# Reading the interface between a minibinder and YbeY

The target is endoribonuclease YbeY from Methylobacillus flagellatus: MPRLAMNVQYASEWDSLPNEKQFRKWARAALRVDTEATLRIVDEEEGRMLNRDYRGKDYATNVLTFPLEEEPWLVGDIILCAPVVAREAAEQNITLESHYAHLTVHGILHMHGYDHEDEHQAELMESIESFTMIQLGYPDPYSSEKRKR

The starting design is a minibinder of 93 residues: MEVDVRYKSVDKILDVVFSFRVNGERVLFLYMRFRIEEDGLDLQEIQALIQKDENGKPKLTEEEADALIEEAKEYMANPEVVKEILEAIRANA

A model of the two together, with the target as the first chain:
């Protein structure tokens, strides 16, 4: 079973943030290799600055992932922007807790090399996210967004 | 019954997802996690989601789902299948 070393940094004034135990529980459910992660919760200004500096986009996004090392174990950073997460949860009519759980799982999987740039890889990653969320006791984050064809 | 199988490896972990469909509609979504060994795959976890119709009714009985789960397990236990998956994983490494 892969091991997690996670440092949680609260750099947000938002007052309804999950605790460290919740973040570790969610991240651990998505692990594939031994991982050292720093998870930092930020407000919009820092989120915007990071997205601009690293992705060239001048707006805050919900989650940013920065894989740093792959040997001897995986090391990386996950940035969650609290006001964006809150806005998205409200827009999607889902709980704040479930949205944080999903974005944490998503960030860990991205750190592990999963991506969703093409349809085949996206279906696989989204499927794993769905199973992980349901195992954690949350609704499937993709059920309402997937259309039957 | 139509079956789509997708997989990806990270380090020694292999994630495998089966989508079972009838007339284009998914009826069962099945996840299997394996540890990759030198000469095989060691099943670590299995989860199944029976899909529900528009009225919230399960599209399969538990007995029907169990039968499909067993078929998936037999598929992943097939040495020819395991060999092909291991070769594909290592070719992309």
């Amino acid at each position: 079973m892969p091991r997690l070393a996670m440092n949680v940094q609260y750099a947000s004034e938002w007052d309804s943030l999950p605790n460290e135990k919740q973040f570790r529980k969610w991240a651990r459910a998505a692990l594939r290799v031994d991982t050292e992660a720093t998870l930092r919760i930020v407000d919009e200004e820092e989120g915007r600055m990071l997205n601009r500096d690293y992705r060239g986009k001048d707006y805050a996004t919900n989650v940013l992932t920065f894989p740093l090392e792959e040997e001897p174990w995986l090391v990386g950073d996950i940035i969650l922007c609290a006001p964006v997460v809150a806005r998205e949860a409200a827009e999607q009519n889902i709980t704040l807790e479930s949205h944080y759980a999903h974005l944490t799982v998503h960030g860990i999987l991205h750190m592990h090399g999963y991506d969703h740039e093409d349809e085949h890889q996206a279906e696989l990653m989204e499927s794993i996210e769905s199973f992980t969320m349901i195992q954690l006791g949350y609704p499937d984050p993709y059920s309402s967004e997937k259309r039957k064809r | 019954m139509e079956v789509d199988v997708r997989y990806k490896s990270v380090d020694k972990i292999l994630d495998v997802v089966f989508s079972f469909r009838v007339n284009g509609e998914r009826v069962l979504f099945l996840y299997m996690r394996f540890r990759i060994e030198e000469d095989g795959l060691d099943l670590q976890e299995i989860q199944a989601l029976i899909q529900k119709d528009e009225n919230g009714k399960p599209k399969l009985t538990e007995e029907e789902a169990d039968a499909l789960i067993e078929e998936a397990k037999e598929y992943m236990a097939n040495p020819e299948v395991v060999k092909e998956i291991l070769e594909a994983i290592r070719a992309n490494a």

The binder lays a β-sheet across a helical stretch of YbeY that includes His120, Glu123, Leu124, Ser127, Ile128, Phe131 and Ile134. Beside it, target loops present Arg32, Val33, His112, Gly113 and Tyr114.

All structures and binding changes here are computed, not measured. Each round makes a substitution in the best binder so far, called the reference.

## Round 1: F29K

Phe29, on the binder's third strand, rests against target Ser127 and Phe131. Is binding impaired by F29K?

Prediction: Not at all; it is greatly enhanced. Lys29 still touches both residues and adds a hydrogen bond to Ser127. Its long carbon chain probably preserves the packing while its amine suits the serine hydroxyl. Elsewhere, binder Arg6 gains a hydrogen bond to the target's His120 backbone and binder Lys8 meets target Gly113, while binder Gln47 loses its hydrogen bond to target Gln135. This variant becomes the reference.

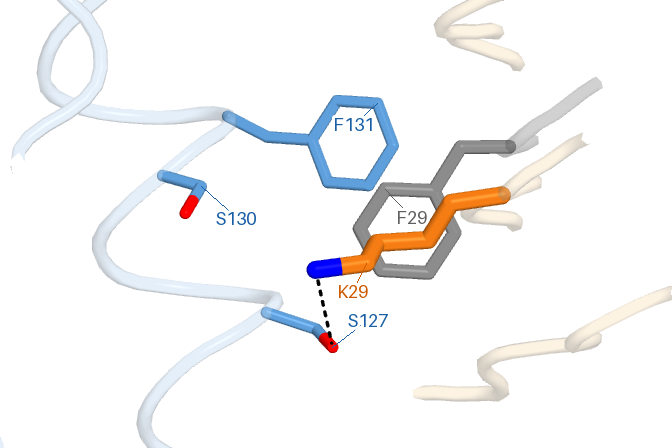
F29K, with the old side chain in gray, the new one in orange, and target Ser127, Ser130 and Phe131 in blue. In every panel, a dashed line is a polar contact in that particular model; the discussion ignores those that don't recur across predictions.

## Round 2: R33Q

Binder Arg33, also on the third strand, holds its positive charge near that of target Arg32. Is R33Q something I'd regret ordering, binding-wise?

Prediction: Not really; binding is about the same. Gln33 only grazes Arg32, and binder Lys8 loses a hydrogen bond to the target's Gly113 backbone. Any relief from repulsion may be small or offset by that loss. The reference keeps Arg33.

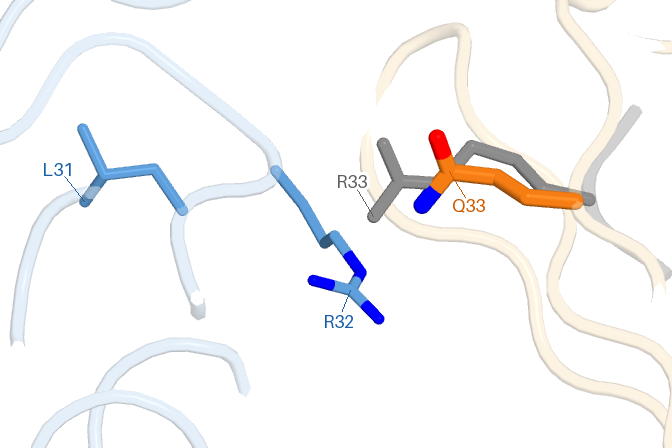
R33Q beside target Leu31 and Arg32.

## Round 3: R33E

Glutamate reverses the charge that binder Arg33 places near target Arg32. After R33E, does the binder hold the target more or less avidly?

Prediction: Less avidly, it seems. Glu33 forms no salt bridge, nor any lasting target contact. Binder Lys8 shifts from target Gly113 toward Leu124, and binder Val10 leaves target His112. These shifts along the first strand may explain the decline, although the lost hydrogen bond to Gly113 seems insufficient, since R33Q loses it too. The substitution is dropped.

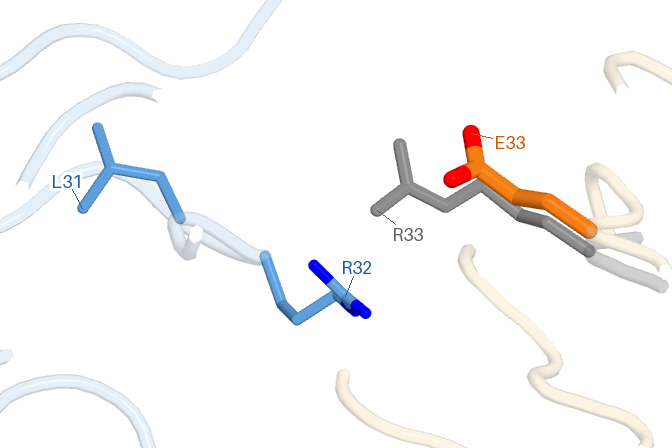
R33E beside target Leu31 and Arg32.

## Round 4: R6L

Arg6, on the binder's first strand, forms a salt bridge with target Glu123, hydrogen-bonds to the backbone of Glu119 and His120, and lies along His120, Glu123 and Leu124. Is binding impaired by R6L?

Prediction: No, it is enhanced. Leu6 gives up the polar bonds but stays against His120, Glu123 and Leu124, and binder Asp4 no longer sits close to the similarly charged Glu123. Exposed salt bridges often add little because water competes for them, so leucine may cover this patch at a lower cost. R6L joins F29K in the reference.

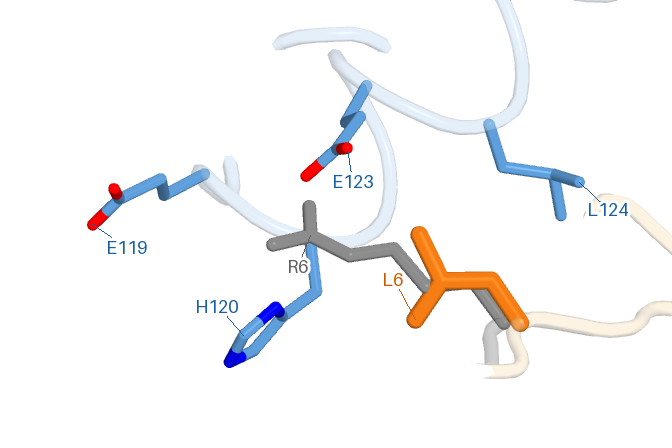
R6L with target Glu119, His120, Glu123 and Leu124.

## Round 5: R33K

Lysine is a shorter, equally charged alternative to binder Arg33, the neighbor of target Arg32. Would I regret ordering R33K?

Prediction: Not really; binding is essentially unchanged. Lys33 leaves the like charges close together. Since neutral glutamine also makes little difference, this repulsion appears minor. Arg33 stays.

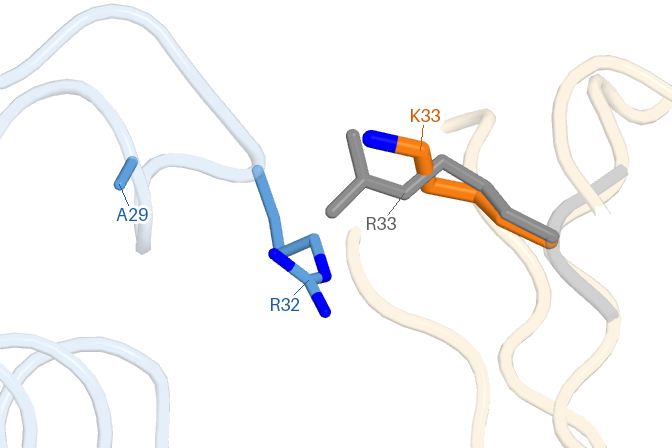
R33K with target Ala29 and Arg32.

## Round 6: A88D

Ala88 lies in the binder's second helix and makes no lasting contact with YbeY. After A88D, is binding more or less avid?

Prediction: Apparently neither. Asp88 does not engage the target either, which probably explains why the added charge matters so little. The reference stands.

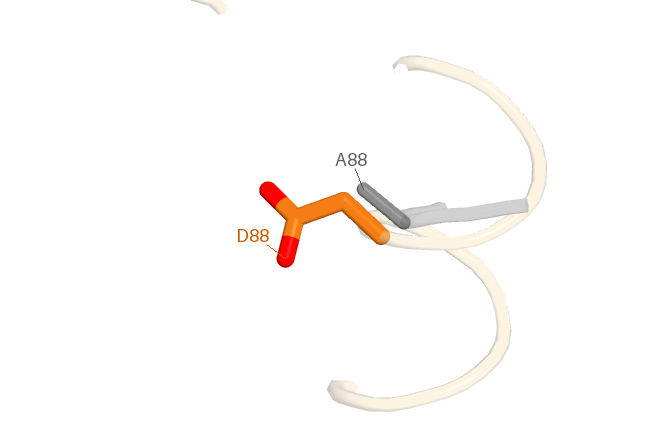
A88D, with no target residue near enough to be drawn.

## Round 7: D15G

Asp15, on the binder's second strand, forms a salt bridge with target Arg32, hydrogen-bonds to Tyr114 and touches Ile128. Is binding impaired by D15G?

Prediction: Yes, severely. The binder can no longer be placed reliably on the target, so no new contacts can be described. Glycine removes a side chain that connects the target's loops and helix, and its flexibility may also weaken the strand. The reference retains Asp15.

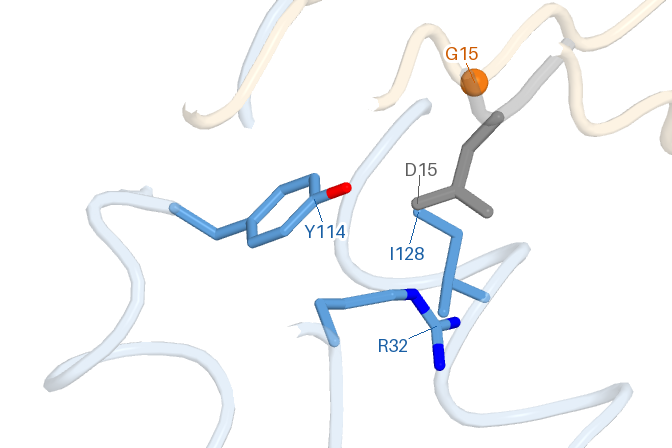
D15G with target Arg32, Tyr114 and Ile128.

## Round 8: L49F

Leu49, on the binder's fourth strand, nestles against target Phe131 and Ile134. Is L49F an order I'd regret?

Prediction: Probably; binding gets much worse. Phe49 touches target Ser130 in place of those hydrophobic partners, and binder Tyr31 loses its hydrogen bond to target Arg32. The rigid ring likely cannot fit where leucine does, and so disturbs the wider interface. Leu49 is kept.

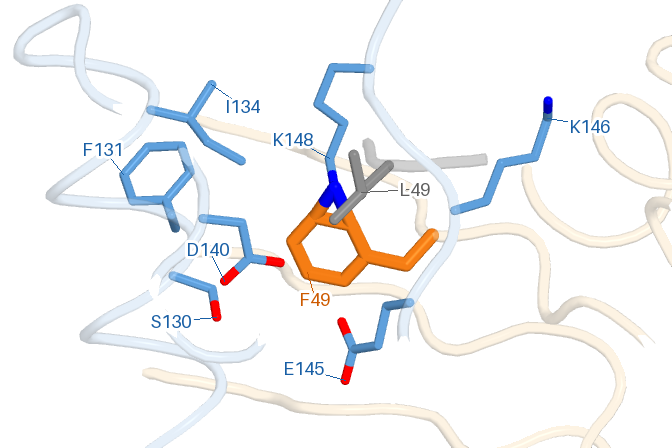
L49F with nearby target residues, including Ser130, Phe131 and Ile134.

## Round 9: Y31I

Tyr31, on the binder's third strand, leans on target Phe131 and hydrogen-bonds to Arg32. After Y31I, does the binder attach more or less avidly?

Prediction: Far less avidly, it seems. Ile31 still touches Phe131 but lacks the hydrogen bond. Hydrophobic contact alone appears insufficient, though this substitution cannot separate the value of the hydroxyl from that of the ring. Tyr31 remains in the reference.

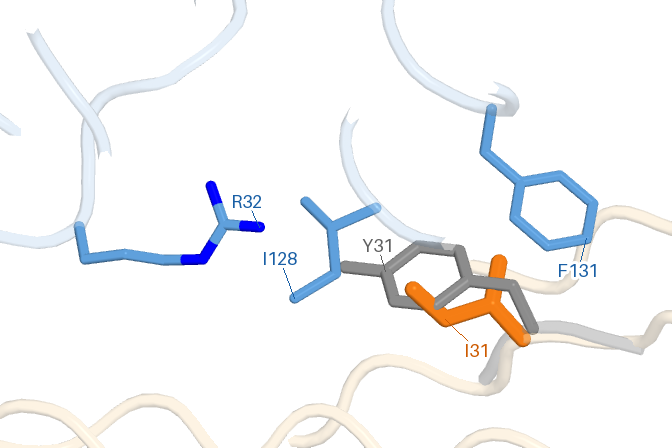
Y31I with target Arg32, Ile128 and Phe131.

## Round 10: K52P

Lys52 sits in a binder loop without a consistent partner on the target. Is binding impaired by K52P?

Prediction: No, it is preserved. Pro52 also has no stable target contact, and the loop presumably accommodates proline's restricted backbone. The substitution is not carried forward.

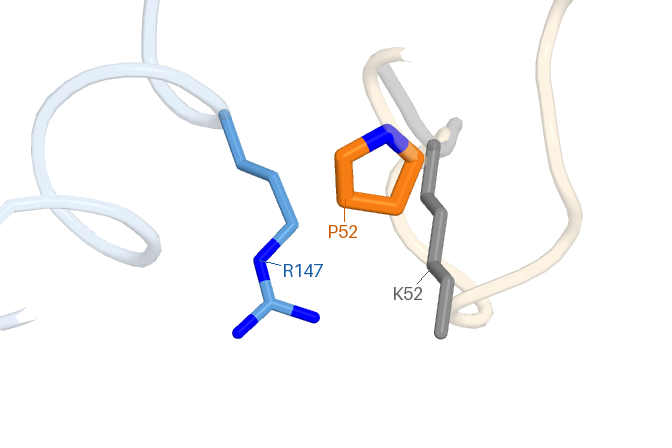
K52P with target Arg147.

## Round 11: V10S

Val10, on the binder's first strand, sits against target Arg32 and Tyr114. As far as binding goes, would I regret ordering V10S?

Prediction: Probably; binding weakens. Ser10 keeps the contact with Arg32 but loses Tyr114. A small polar side chain is likely a poor replacement for valine's methyl groups beside an aromatic ring. The reference keeps Val10.

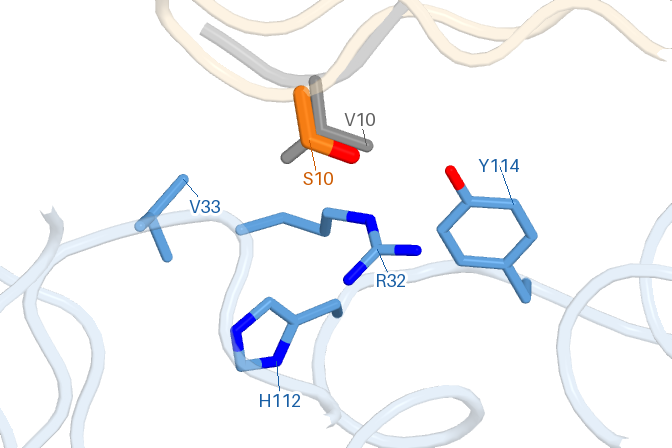
V10S with target Arg32, Val33, His112 and Tyr114.

## Round 12: R21Q

Arg21, on the binder's second strand, forms a salt bridge with target Glu123. After R21Q, is the target bound more or less avidly?

Prediction: Apparently neither; binding looks unchanged. Gln21 makes no persistent target contact, and binder Asp4 is again close to Glu123. This salt bridge seems to contribute little. The reference is unaltered.

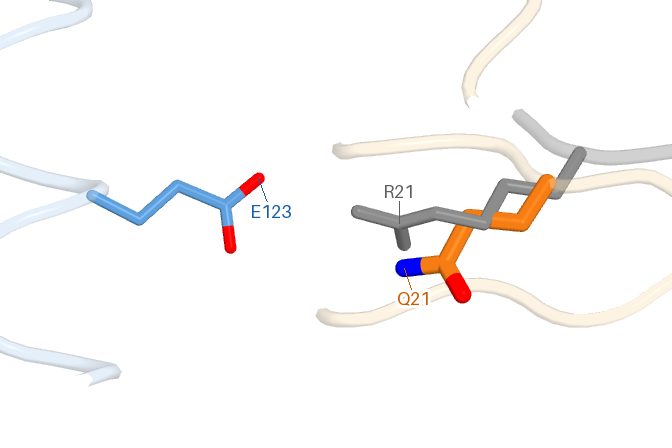
R21Q with target Glu123.

## Round 13: V17Q

Val17, in the middle of the binder's second strand, presses against target Leu124 and Ser127. Is binding impaired by V17Q?

Prediction: Yes, greatly. Gln17 hydrogen-bonds to target Glu123 and Ser127, but valine's packing is gone. Binder Leu6, Val10 and Ser19 also lose their respective contacts with target Leu124, Arg32 and Glu123, although binder Asp15 gains packing against target Tyr114. The new hydrogen bonds probably cannot repay the cost of putting a longer, polar side chain in a close-fitting spot. Val17 stays.

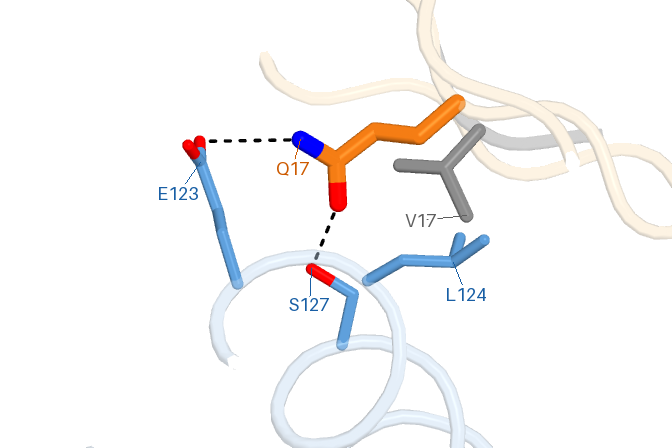
V17Q with target Glu123, Leu124 and Ser127.

## Round 14: S19V

Ser19, further along the same binder strand, hydrogen-bonds to target Glu123. Is S19V something I'd regret ordering?

Prediction: No, it improves binding. Val19 trades the hydrogen bond for packing against Glu123. Glutamate has a nonpolar stem as well as a charged tip, and valine suits β-strands, so better surface coverage and a steadier strand may both help. S19V enters the reference.

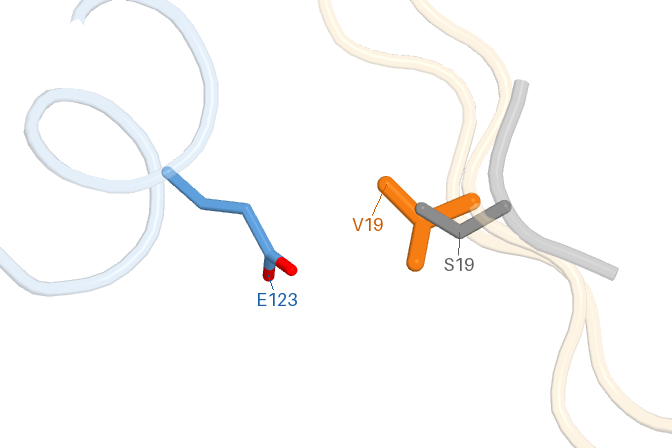
S19V with target Glu123.

## Round 15: Q51E

Gln51 occupies a binder loop and has no regular contact with YbeY. After Q51E, does the binder bind more or less avidly?

Prediction: Neither, it seems. Glu51 finds no steady partner on the target. The hydrogen bond between binder Gln47 and target Gln135 returns, apparently with little effect. The reference keeps Gln51.

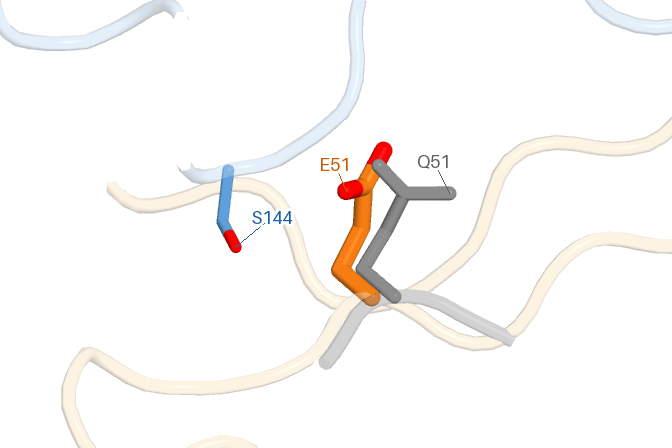
Q51E with target Ser144.

## What YbeY wants from a binder

The best design overall carries R6L/S19V/F29K. Its interface is modelled with confidence, and it is predicted to bind far better than the starting design.

Its sequence is: MEVDVLYKSVDKILDVVFVFRVNGERVLKLYMRFRIEEDGLDLQEIQALIQKDENGKPKLTEEEADALIEEAKEYMANPEVVKEILEAIRANA

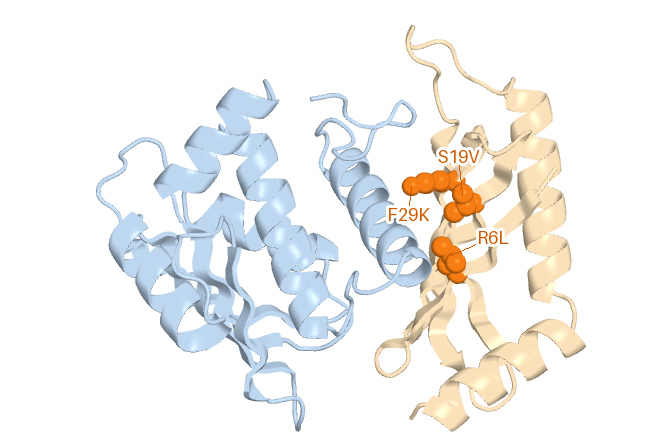
The whole final complex, with the target in pale blue, the binder in pale orange and the side chains that differ from the start as orange spheres.

Around target Arg32 and Tyr114, the predictions favor well-placed polar groups backed by packing. Binder Asp15 supplies a carboxylate that engages both residues, Tyr31 hydrogen-bonds to Arg32 while touching target Phe131, and Val10 provides nonpolar cover.

Along the target helix, they favor aliphatic binder side chains of modest size: Leu6 and Val17 against Leu124, Val19 against Glu123, and Leu49 against Phe131 and Ile134. At binder position 29 they prefer lysine to phenylalanine, probably because it both touches Phe131 and hydrogen-bonds to Ser127. Polar bonds to target Glu123 appear to offer little.

The predictions argue against glycine at binder position 15, isoleucine at 31, a bulky ring at 49, a longer polar side chain at 17 and serine at 10. Position 33 accepts arginine, lysine or glutamine but disfavors glutamate, despite the positive charge nearby on the target. The substitutions tried at positions 51, 52 and 88, which lack lasting target contacts, leave predicted binding about the same.